# Side-chain changes in a minibinder against SsrA-binding protein

The target is bacterial SsrA-binding protein.

Target sequence: MIEEGTVIAKNKKAAYQYFLEDKWIAGIQLTGTEIKSIRNHKARITEAYCNFIKGELHVLNMYIEPYSHGGYANHEPTRVRKLLLTANELGKIKRKLRDVGNTCIPLTLFISKSGFAKLEIALATGKKLQDKREDLKKKEAKRQIDRSRSDRYE

Starting minibinder: EEYYAFAGKPENEEEEELRKLYNELLNKYNADNDVLVKVERLADKDIKEALEFVKEYIEEVKSQ

Predicted complex (target, then binder):
């Protein structure tokens, strides 16, 4: 059993793979069978990431094991799940994600003292992917210059 | 269809009541993110304040 802001899953490799910056604590909209699997620590967040869909932040590729007694009403293990943050927090994250080098990843899935499922998320830049993204930015900038508003189409 | 936000078991009557009311906010009244987040964060500080806020919010919504 978990104690005191009970941890269910961690992305232990996050600091190894990313430069971690701003962090937030988000709520999660879950189904009944997902809640039961989370209580049993049957979730993994190592492949997960966060992105905006229709103006709301969601976590993708967060794996929650199907509940053993869930039957036909069970959930899809990697269902896209809406995250709950204030409008101000969503605005800050959205602005930060405009930079192609930034991504948002979950660090910790936990149960708060009051029993809420929560996801600690962070703004992150990949240590190796950052180099590749900088190369792509240079290629995109060069293409934009080559296609600047000169007299010719092309 | 119905969404939940709690994974821990309730430890007392106040937690049970808050969970019922929070599920109403989430599923019945379609409360926006700012309201839902406020309830969650209040509950971690003082569950009685969270209950008062939720009950007052629901009464306001019903009276409109």
């Amino acid at each position: 059993m978990i104690e005191e802001g009970t941890v269910i899953a961690k992305n232990k490799k996050a600091a190894y793979q990313y430069f971690l910056e701003d962090k937030w604590i988000a709520g999660i909209q879950l189904t009944g069978t997902e809640i039961k699997s989370i209580r049993n620590h049957k979730a993994r967040i190592t492949e997960a990431y966060c992105n905006f869909i229709k103006g709301e932040l969601h976590v993708l590729n967060m794996y929650i094991e199907p509940y053993s007694h869930g039957g036909y009403a069970n959930h899809e293990p990697t269902r896209v799940r809406k995250l709950l943050l204030t409008a101000n927090e969503l605005g800050k994250i959205k602005r930060k994600l405009r930079d192609v080098g930034n991504t948002c990843i979950p660090l910790t899935l936990f149960i708060s003292k009051s029993g809420f499922a929560k996801l600690e998320i962070a703004l992150a830049t990949g240590k190796k992917l950052q180099d590749k993204r900088e190369d792509l930015k240079k290629k995109e900038a060069k293409r934009q210059i080559d296609r600047s508003r000169s007299d010719r189409y092309e | 269809e119905e969404y939940y936000a709690f994974a821990g078991k309730p430890e007392n009557e106040e937690e049970e009541e808050l969970r019922k009311l929070y599920n109403e906010l989430l599923n019945k009244y379609n409360a926006d993110n700012d309201v839902l987040v406020k309830v969650e964060r209040l509950a971690d500080k003082d569950i009685k304040e969270a209950l008062e806020f939720v009950k007052e919010y629901i009464e306001e919504v019903k009276s409109q």

All structures and effects on binding described here are computer predictions, not measurements.

## 1. Tyr22→Val

Tyr22→Val, in the binder's first helix, is computed to be unfavorable. The tyrosine rests against Phe116, on a target strand, whereas the shorter valine finds no lasting partner in this variant. Binder Tyr3 and Tyr4 also lose some packing, so the cost may combine the missing aromatic contact with a looser N-terminal loop. The starting design remains the running best.

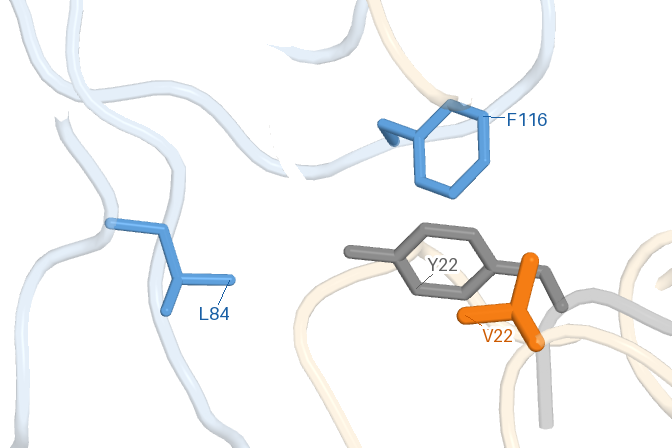
Tyr22→Val near target Leu84 and Phe116, with the old side chain in gray, the new one in orange and target residues in blue. Dashes in these pictures mark polar contacts in a single prediction; the text goes by what most predictions agree on, which may be fewer bonds.

## 2. Phe6→Tyr

The calculation favors Phe6→Tyr, in the binder's N-terminal loop. Phenylalanine touches target Gly115 and Phe116, while tyrosine keeps only the Phe116 contact, and its hydroxyl shows no hydrogen bond to the target. Binder Lys9 now reaches target Arg39, but several contacts from the second helix disappear. The contacts do not readily explain the gain. This variant becomes the running best.

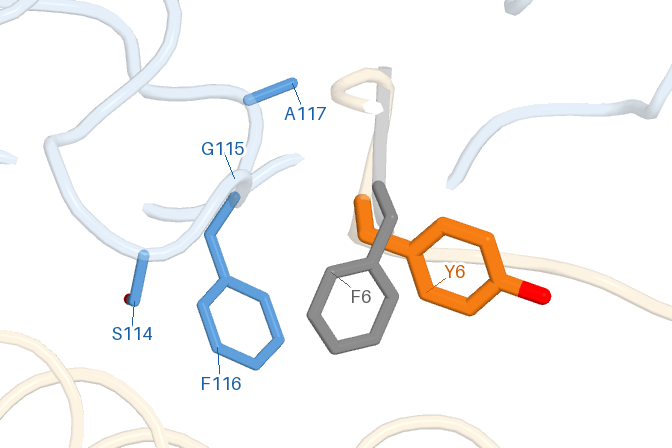
Phe6→Tyr beside target Ser114, Gly115, Phe116 and Ala117.

## 3. Arg41→Tyr

Arg41→Tyr, in the binder's second helix, comes out neutral in the calculation. Arginine forms a salt bridge with target Glu89 and a hydrogen bond to the backbone of target Ile25, and tyrosine replaces neither. Those polar contacts may be worth little after the cost of shedding water, or new contacts from binder Asn33 and Glu40 may compensate. The running best keeps Arg41.

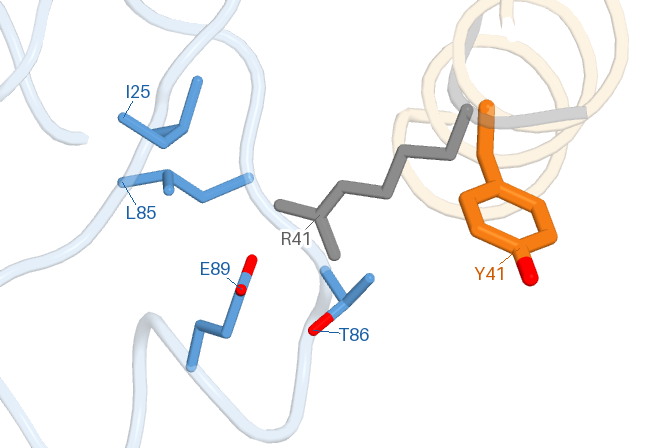
Arg41→Tyr with target Ile25, Leu85, Thr86 and Glu89.

## 4. Glu15→Gln

In the binder's first helix, Glu15→Gln is computed to be favorable. Glutamate only grazes the target loop at Lys113 and Ser114. Glutamine lies against Ser114 and hydrogen-bonds to the Lys113 backbone. Binder Tyr6 also settles onto Ser114 and Gly115, gaining a hydrogen bond to the Ser114 backbone, although binder Arg19 loses its own bond there.

A plausible reading is that an uncharged side chain sits more comfortably than a carboxylate beside this loop's backbone carbonyls. Gln15 joins Tyr6 in the running best.

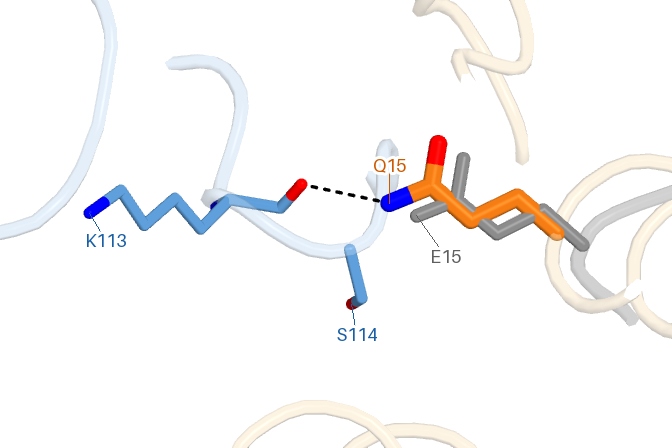
Glu15→Gln next to target Lys113 and Ser114.

## 5. Lys9→Glu, Leu18→Ile and Glu40→Met

Together, Lys9→Glu, Leu18→Ile and Glu40→Met are favored by the calculation. In the binder's loop, Glu9 forms a salt bridge with target Arg39, where lysine had placed one positive charge against another. In the first helix, Ile18 touches target Phe116 as leucine did. In the second helix, Met40 keeps glutamate's packing against target Phe116 and Lys118 and adds Gly27.

A flexible, nonpolar side chain seems well suited to that strand surface, but the gain cannot be assigned to any one change. All three enter the running best.

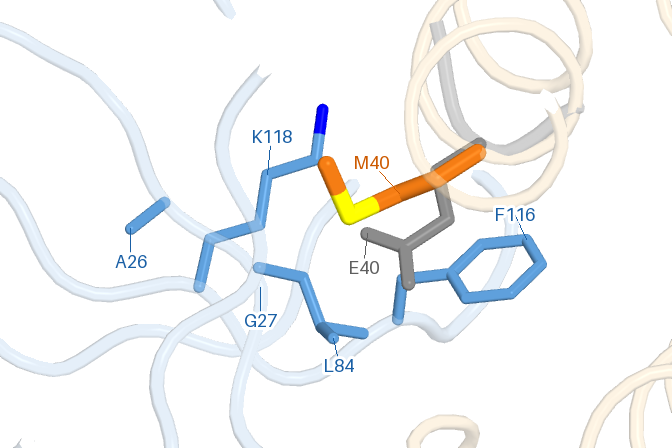
Glu40→Met among target Ala26, Gly27, Leu84, Phe116 and Lys118.

## 6. Ala5→Trp, Gln15→Ser and Asn33→Gln

Combining Ala5→Trp, Gln15→Ser and Asn33→Gln is computed to be strongly unfavorable. In the binder's loop, Trp5 retains alanine's backbone hydrogen bond with target Ala117 and spreads over target Gly27 to Gln29 and Lys82 to Leu84. Ser15 gives up the bond to target Lys113 and hardly reaches Ser114. In the second helix, Gln33 trades hydrogen bonds with target Glu56 and Lys82 for packing on Leu84 and a bond to the Leu85 backbone.

Binder Ile18 and Leu26 also lose their target contacts. The bulky indole may wedge the partners apart, though the other changes could be responsible. None is kept.

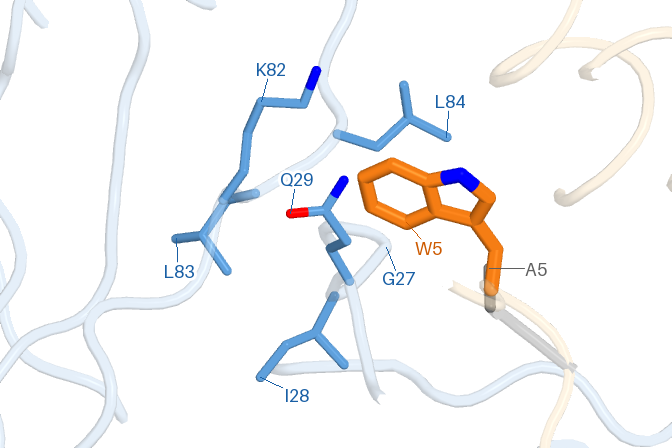
Ala5→Trp against target Gly27, Ile28, Gln29, Lys82, Leu83 and Leu84.

## 7. Tyr6→Phe

Restoring the original loop residue with Tyr6→Phe is disfavored by the calculation. The ring still touches target Gly115 and Phe116, but its packing on Ser114 and the hydrogen bond to that residue's backbone are gone. Both comparisons at this position therefore prefer tyrosine. Its hydroxyl may help anchor the loop, although that bond cannot be the whole explanation, since it is absent in variant 2. Tyr6 stays.

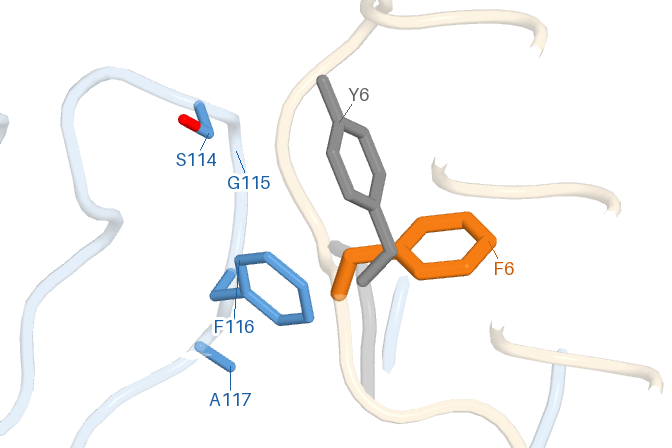
Tyr6→Phe alongside target Ser114, Gly115, Phe116 and Ala117.

## 8. Tyr3→Val, Tyr4→Arg and Leu26→Asn

The calculation strongly disfavors the set Tyr3→Val, Tyr4→Arg and Leu26→Asn. In the binder's loop, Val3 holds on to target Gln29 but loses Thr31. Arg4 preserves the backbone bond with target Leu30 and the contact with Ile35, but no longer covers Thr31 and Gly32. In the first helix, Asn26 only brushes target Gln29, which leucine packed against.

All three changes thin the packing on one stretch of the target, which probably benefits from broad rings and nonpolar bulk. Their separate costs are unknown, and the running best is unchanged.

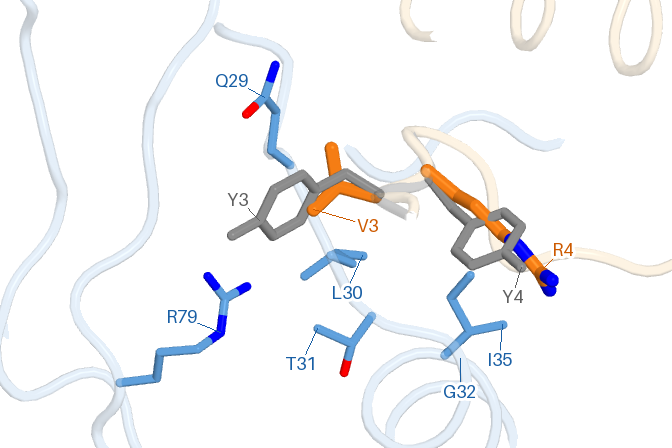
Tyr4→Arg and Tyr3→Val with target Gln29, Leu30, Thr31, Gly32, Ile35 and Arg79.

## 9. Ala5→Met, Gly8→His and Leu36→Phe

A variant carrying Ala5→Met, Gly8→His and Leu36→Phe is computed to be highly unfavorable. Met5 keeps the backbone bond with target Ala117 and adds packing on Gly27, Leu84 and Phe116. Farther along the binder's loop, His8 touches target Ile111 and Gly115 and retains the Gly115 backbone bond, but loses glycine's bond to Arg39. In the second helix, Phe36 is as marginal a partner for target Leu84 as leucine was.

Binder Gln15 also lets go of the target loop. As in variant 6, extra contacts at position 5 accompany a poorer result, perhaps because the binder's loop has little room for bulk. The set is dropped.

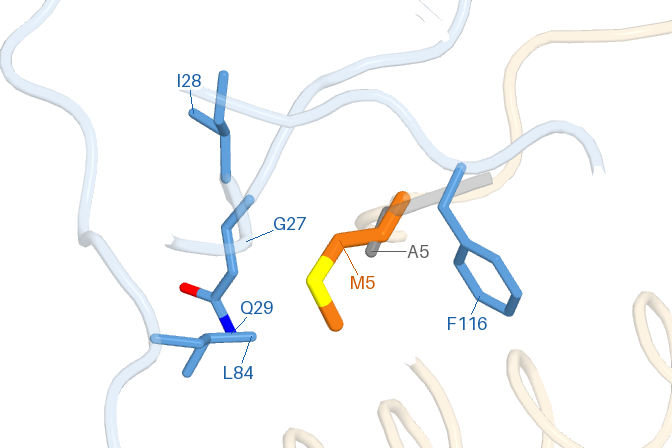
Ala5→Met near target Gly27, Ile28, Gln29, Leu84 and Phe116.

## 10. Gly8→Glu, Gln15→His and Tyr22→Val

Gly8→Glu, Gln15→His and Tyr22→Val together are strongly disfavored by the calculation. Despite its opposite charge, Glu8 scarcely meets target Arg39, and glycine's backbone bonds to Arg39 and Gly115 both vanish. His15 touches target Ser114 without bonding to Lys113. Val22 does reach target Phe116 this time, though the same change was unfavorable alone.

Binder Tyr6 also loses target Ser114 and Gly115. Glycine may permit a backbone shape that larger residues disturb, but this variant does not isolate that effect. The running best stands.

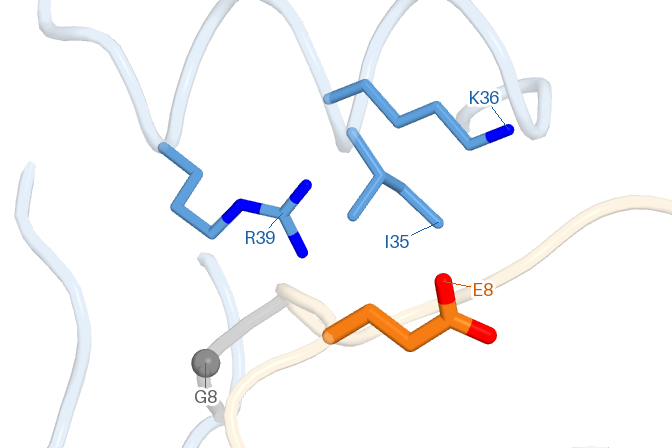
Gly8→Glu near target Ile35, Lys36 and Arg39, with the old binder overlaid on the new pose.

## 11. Asp44→Thr

The calculation is essentially indifferent to Asp44→Thr, in the binder's second helix. Aspartate hydrogen-bonds to target Ser112 and Ser114 and forms a salt bridge with Lys118. Threonine makes hydrogen bonds to Ser114 and Lys118, which suggests that a small polar group can serve here without a charge. With no gain on offer, Asp44 is retained.

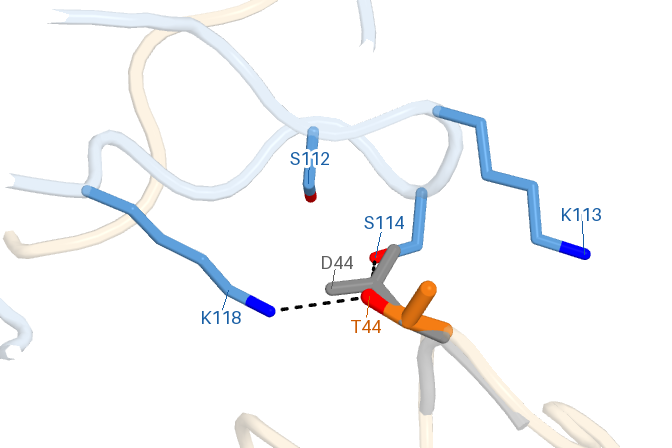
Asp44→Thr beside target Ser112, Lys113, Ser114 and Lys118.

## 12. Tyr6→Pro, Gln15→Ser and Ala43→Ile

Made together, Tyr6→Pro, Gln15→Ser and Ala43→Ile are computed to be very unfavorable. Pro6 abandons tyrosine's contacts with target Ser114 and Phe116 and only skims Gly115. Ser15 has no stable contact with the target. In the second helix, Ile43 touches target Phe116 as alanine did.

Backbone bonds from binder Ala5 to target Ala117 and from binder Gly8 to target Arg39 also break. Proline's rigid ring could be distorting the binder's loop, although the other changes may share the cost. None is carried forward.

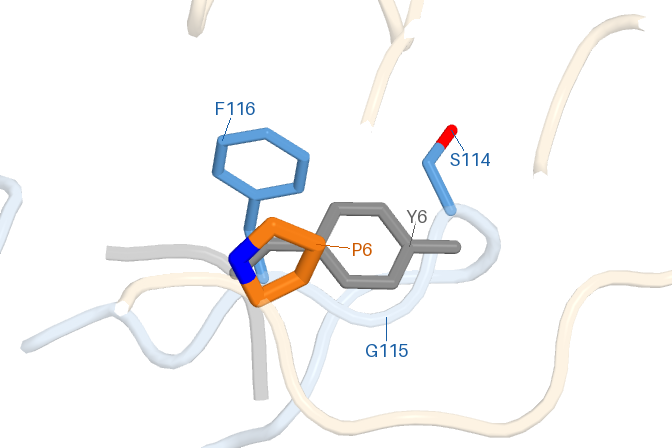
Tyr6→Pro next to target Ser114, Gly115 and Phe116.

## 13. Glu9→Val

Glu9→Val, in the binder's loop, is computed to make little difference. Valine still lies against target Arg39 but cannot form the salt bridge. Meanwhile, binder Arg19 no longer sits close to that like-charged arginine, which may offset the loss. A negative charge at position 9 thus appears optional, and the gain in variant 5 need not have come from it. Glu9 remains in the running best.

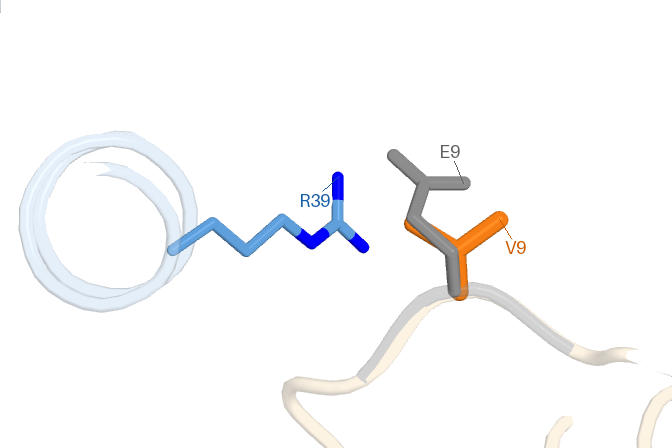
Glu9→Val against target Arg39.

## 14. Tyr4→Phe

For Tyr4→Phe, also in the binder's loop, the computed effect is neutral. Phenylalanine reproduces the backbone bond with target Leu30 and the packing on Thr31, Gly32 and Ile35. The ring seems to do the side chain's work here, in contrast to position 6, where removing the hydroxyl is disfavored. The running best keeps Tyr4.

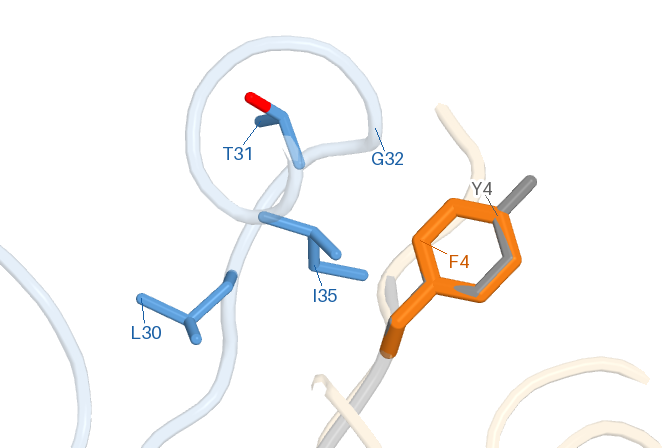
Tyr4→Phe with target Leu30, Thr31, Gly32 and Ile35.

## 15. Ala43→Ile

On its own, Ala43→Ile is disfavored by the calculation. Either residue reaches target Phe116 from the binder's second helix, but with isoleucine, binder Tyr6 loses its contacts with target Ser114 and Gly115, including the hydrogen bond. The same change is present in variant 12, and its branched bulk may shift how the binder meets this target loop. Ala43 is kept.

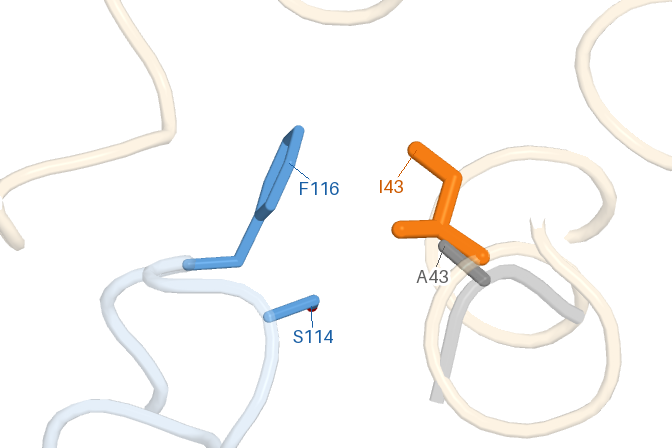
Ala43→Ile near target Ser114 and Phe116.

## 16. Gln15→His

Alone, Gln15→His is neither favored nor disfavored by the calculation. Histidine preserves the packing on target Ser114 and gives up the bond to the Lys113 backbone. That bond therefore looks dispensable, and glutamine's advantage over glutamate more likely reflects close packing without a negative charge. The result also points toward the other two changes as the main trouble in variant 10. Gln15 stays.

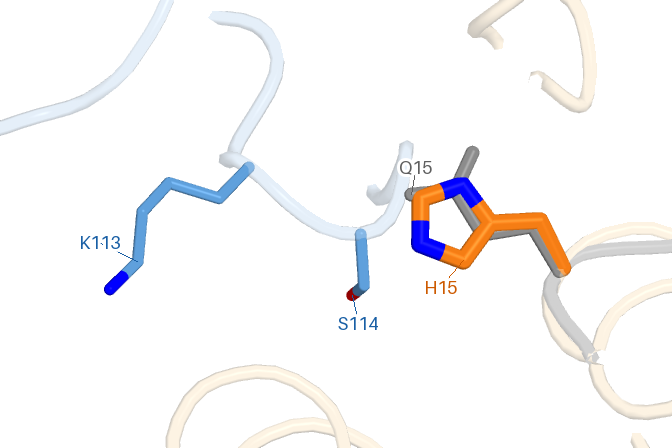
Gln15→His beside target Lys113 and Ser114.

## The resulting design

The best design overall is variant 5, which carries Phe6→Tyr, Lys9→Glu, Glu15→Gln, Leu18→Ile and Glu40→Met. It is computed to be far more favorable than the starting design, and its interface is predicted with confidence.

Final sequence: EEYYAYAGEPENEEQEEIRKLYNELLNKYNADNDVLVKVMRLADKDIKEALEFVKEYIEEVKSQ

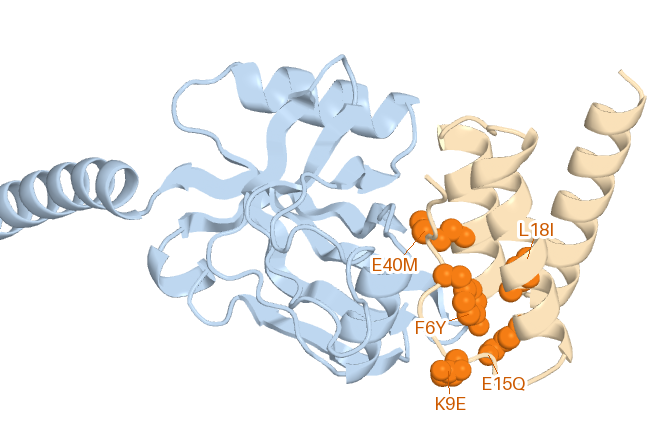
The whole final complex, with the target in pale blue, the binder in pale orange and side chains that differ from the start as orange spheres.

## What this target wants from a binder

The predictions favor a binder loop that lies close against the target, with positions 4, 5, 7 and 8 making backbone hydrogen bonds to target Leu30, Ala117, Gly115 and Arg39. They support an aromatic ring at position 4 and tyrosine at position 6. Ala5 and Gly8 are the safer choices, although larger residues there were tested only in combinations.

Around target Phe116, the favored design places binder Tyr6, Ile18, Tyr22, Met40 and a small Ala43. The neighboring target loop at Lys113 and Ser114 is best met by glutamine or histidine at position 15 and a small polar residue, aspartate or threonine, at position 44. Binder Tyr3 and Leu26 cover target Gln29, while Asn33, Asp34 and Val37 hold the region from target Lys82 to Ala87, though none of these five was tested alone.

The salt bridges from binder positions 9, 41 and 44 each appear replaceable. The calculations argue against shrinking Tyr22 to valine, enlarging Ala43 to isoleucine or leaving glutamate at position 15. More tentatively, they discourage proline, added bulk or the loss of aromatic rings in the binder's N-terminal loop.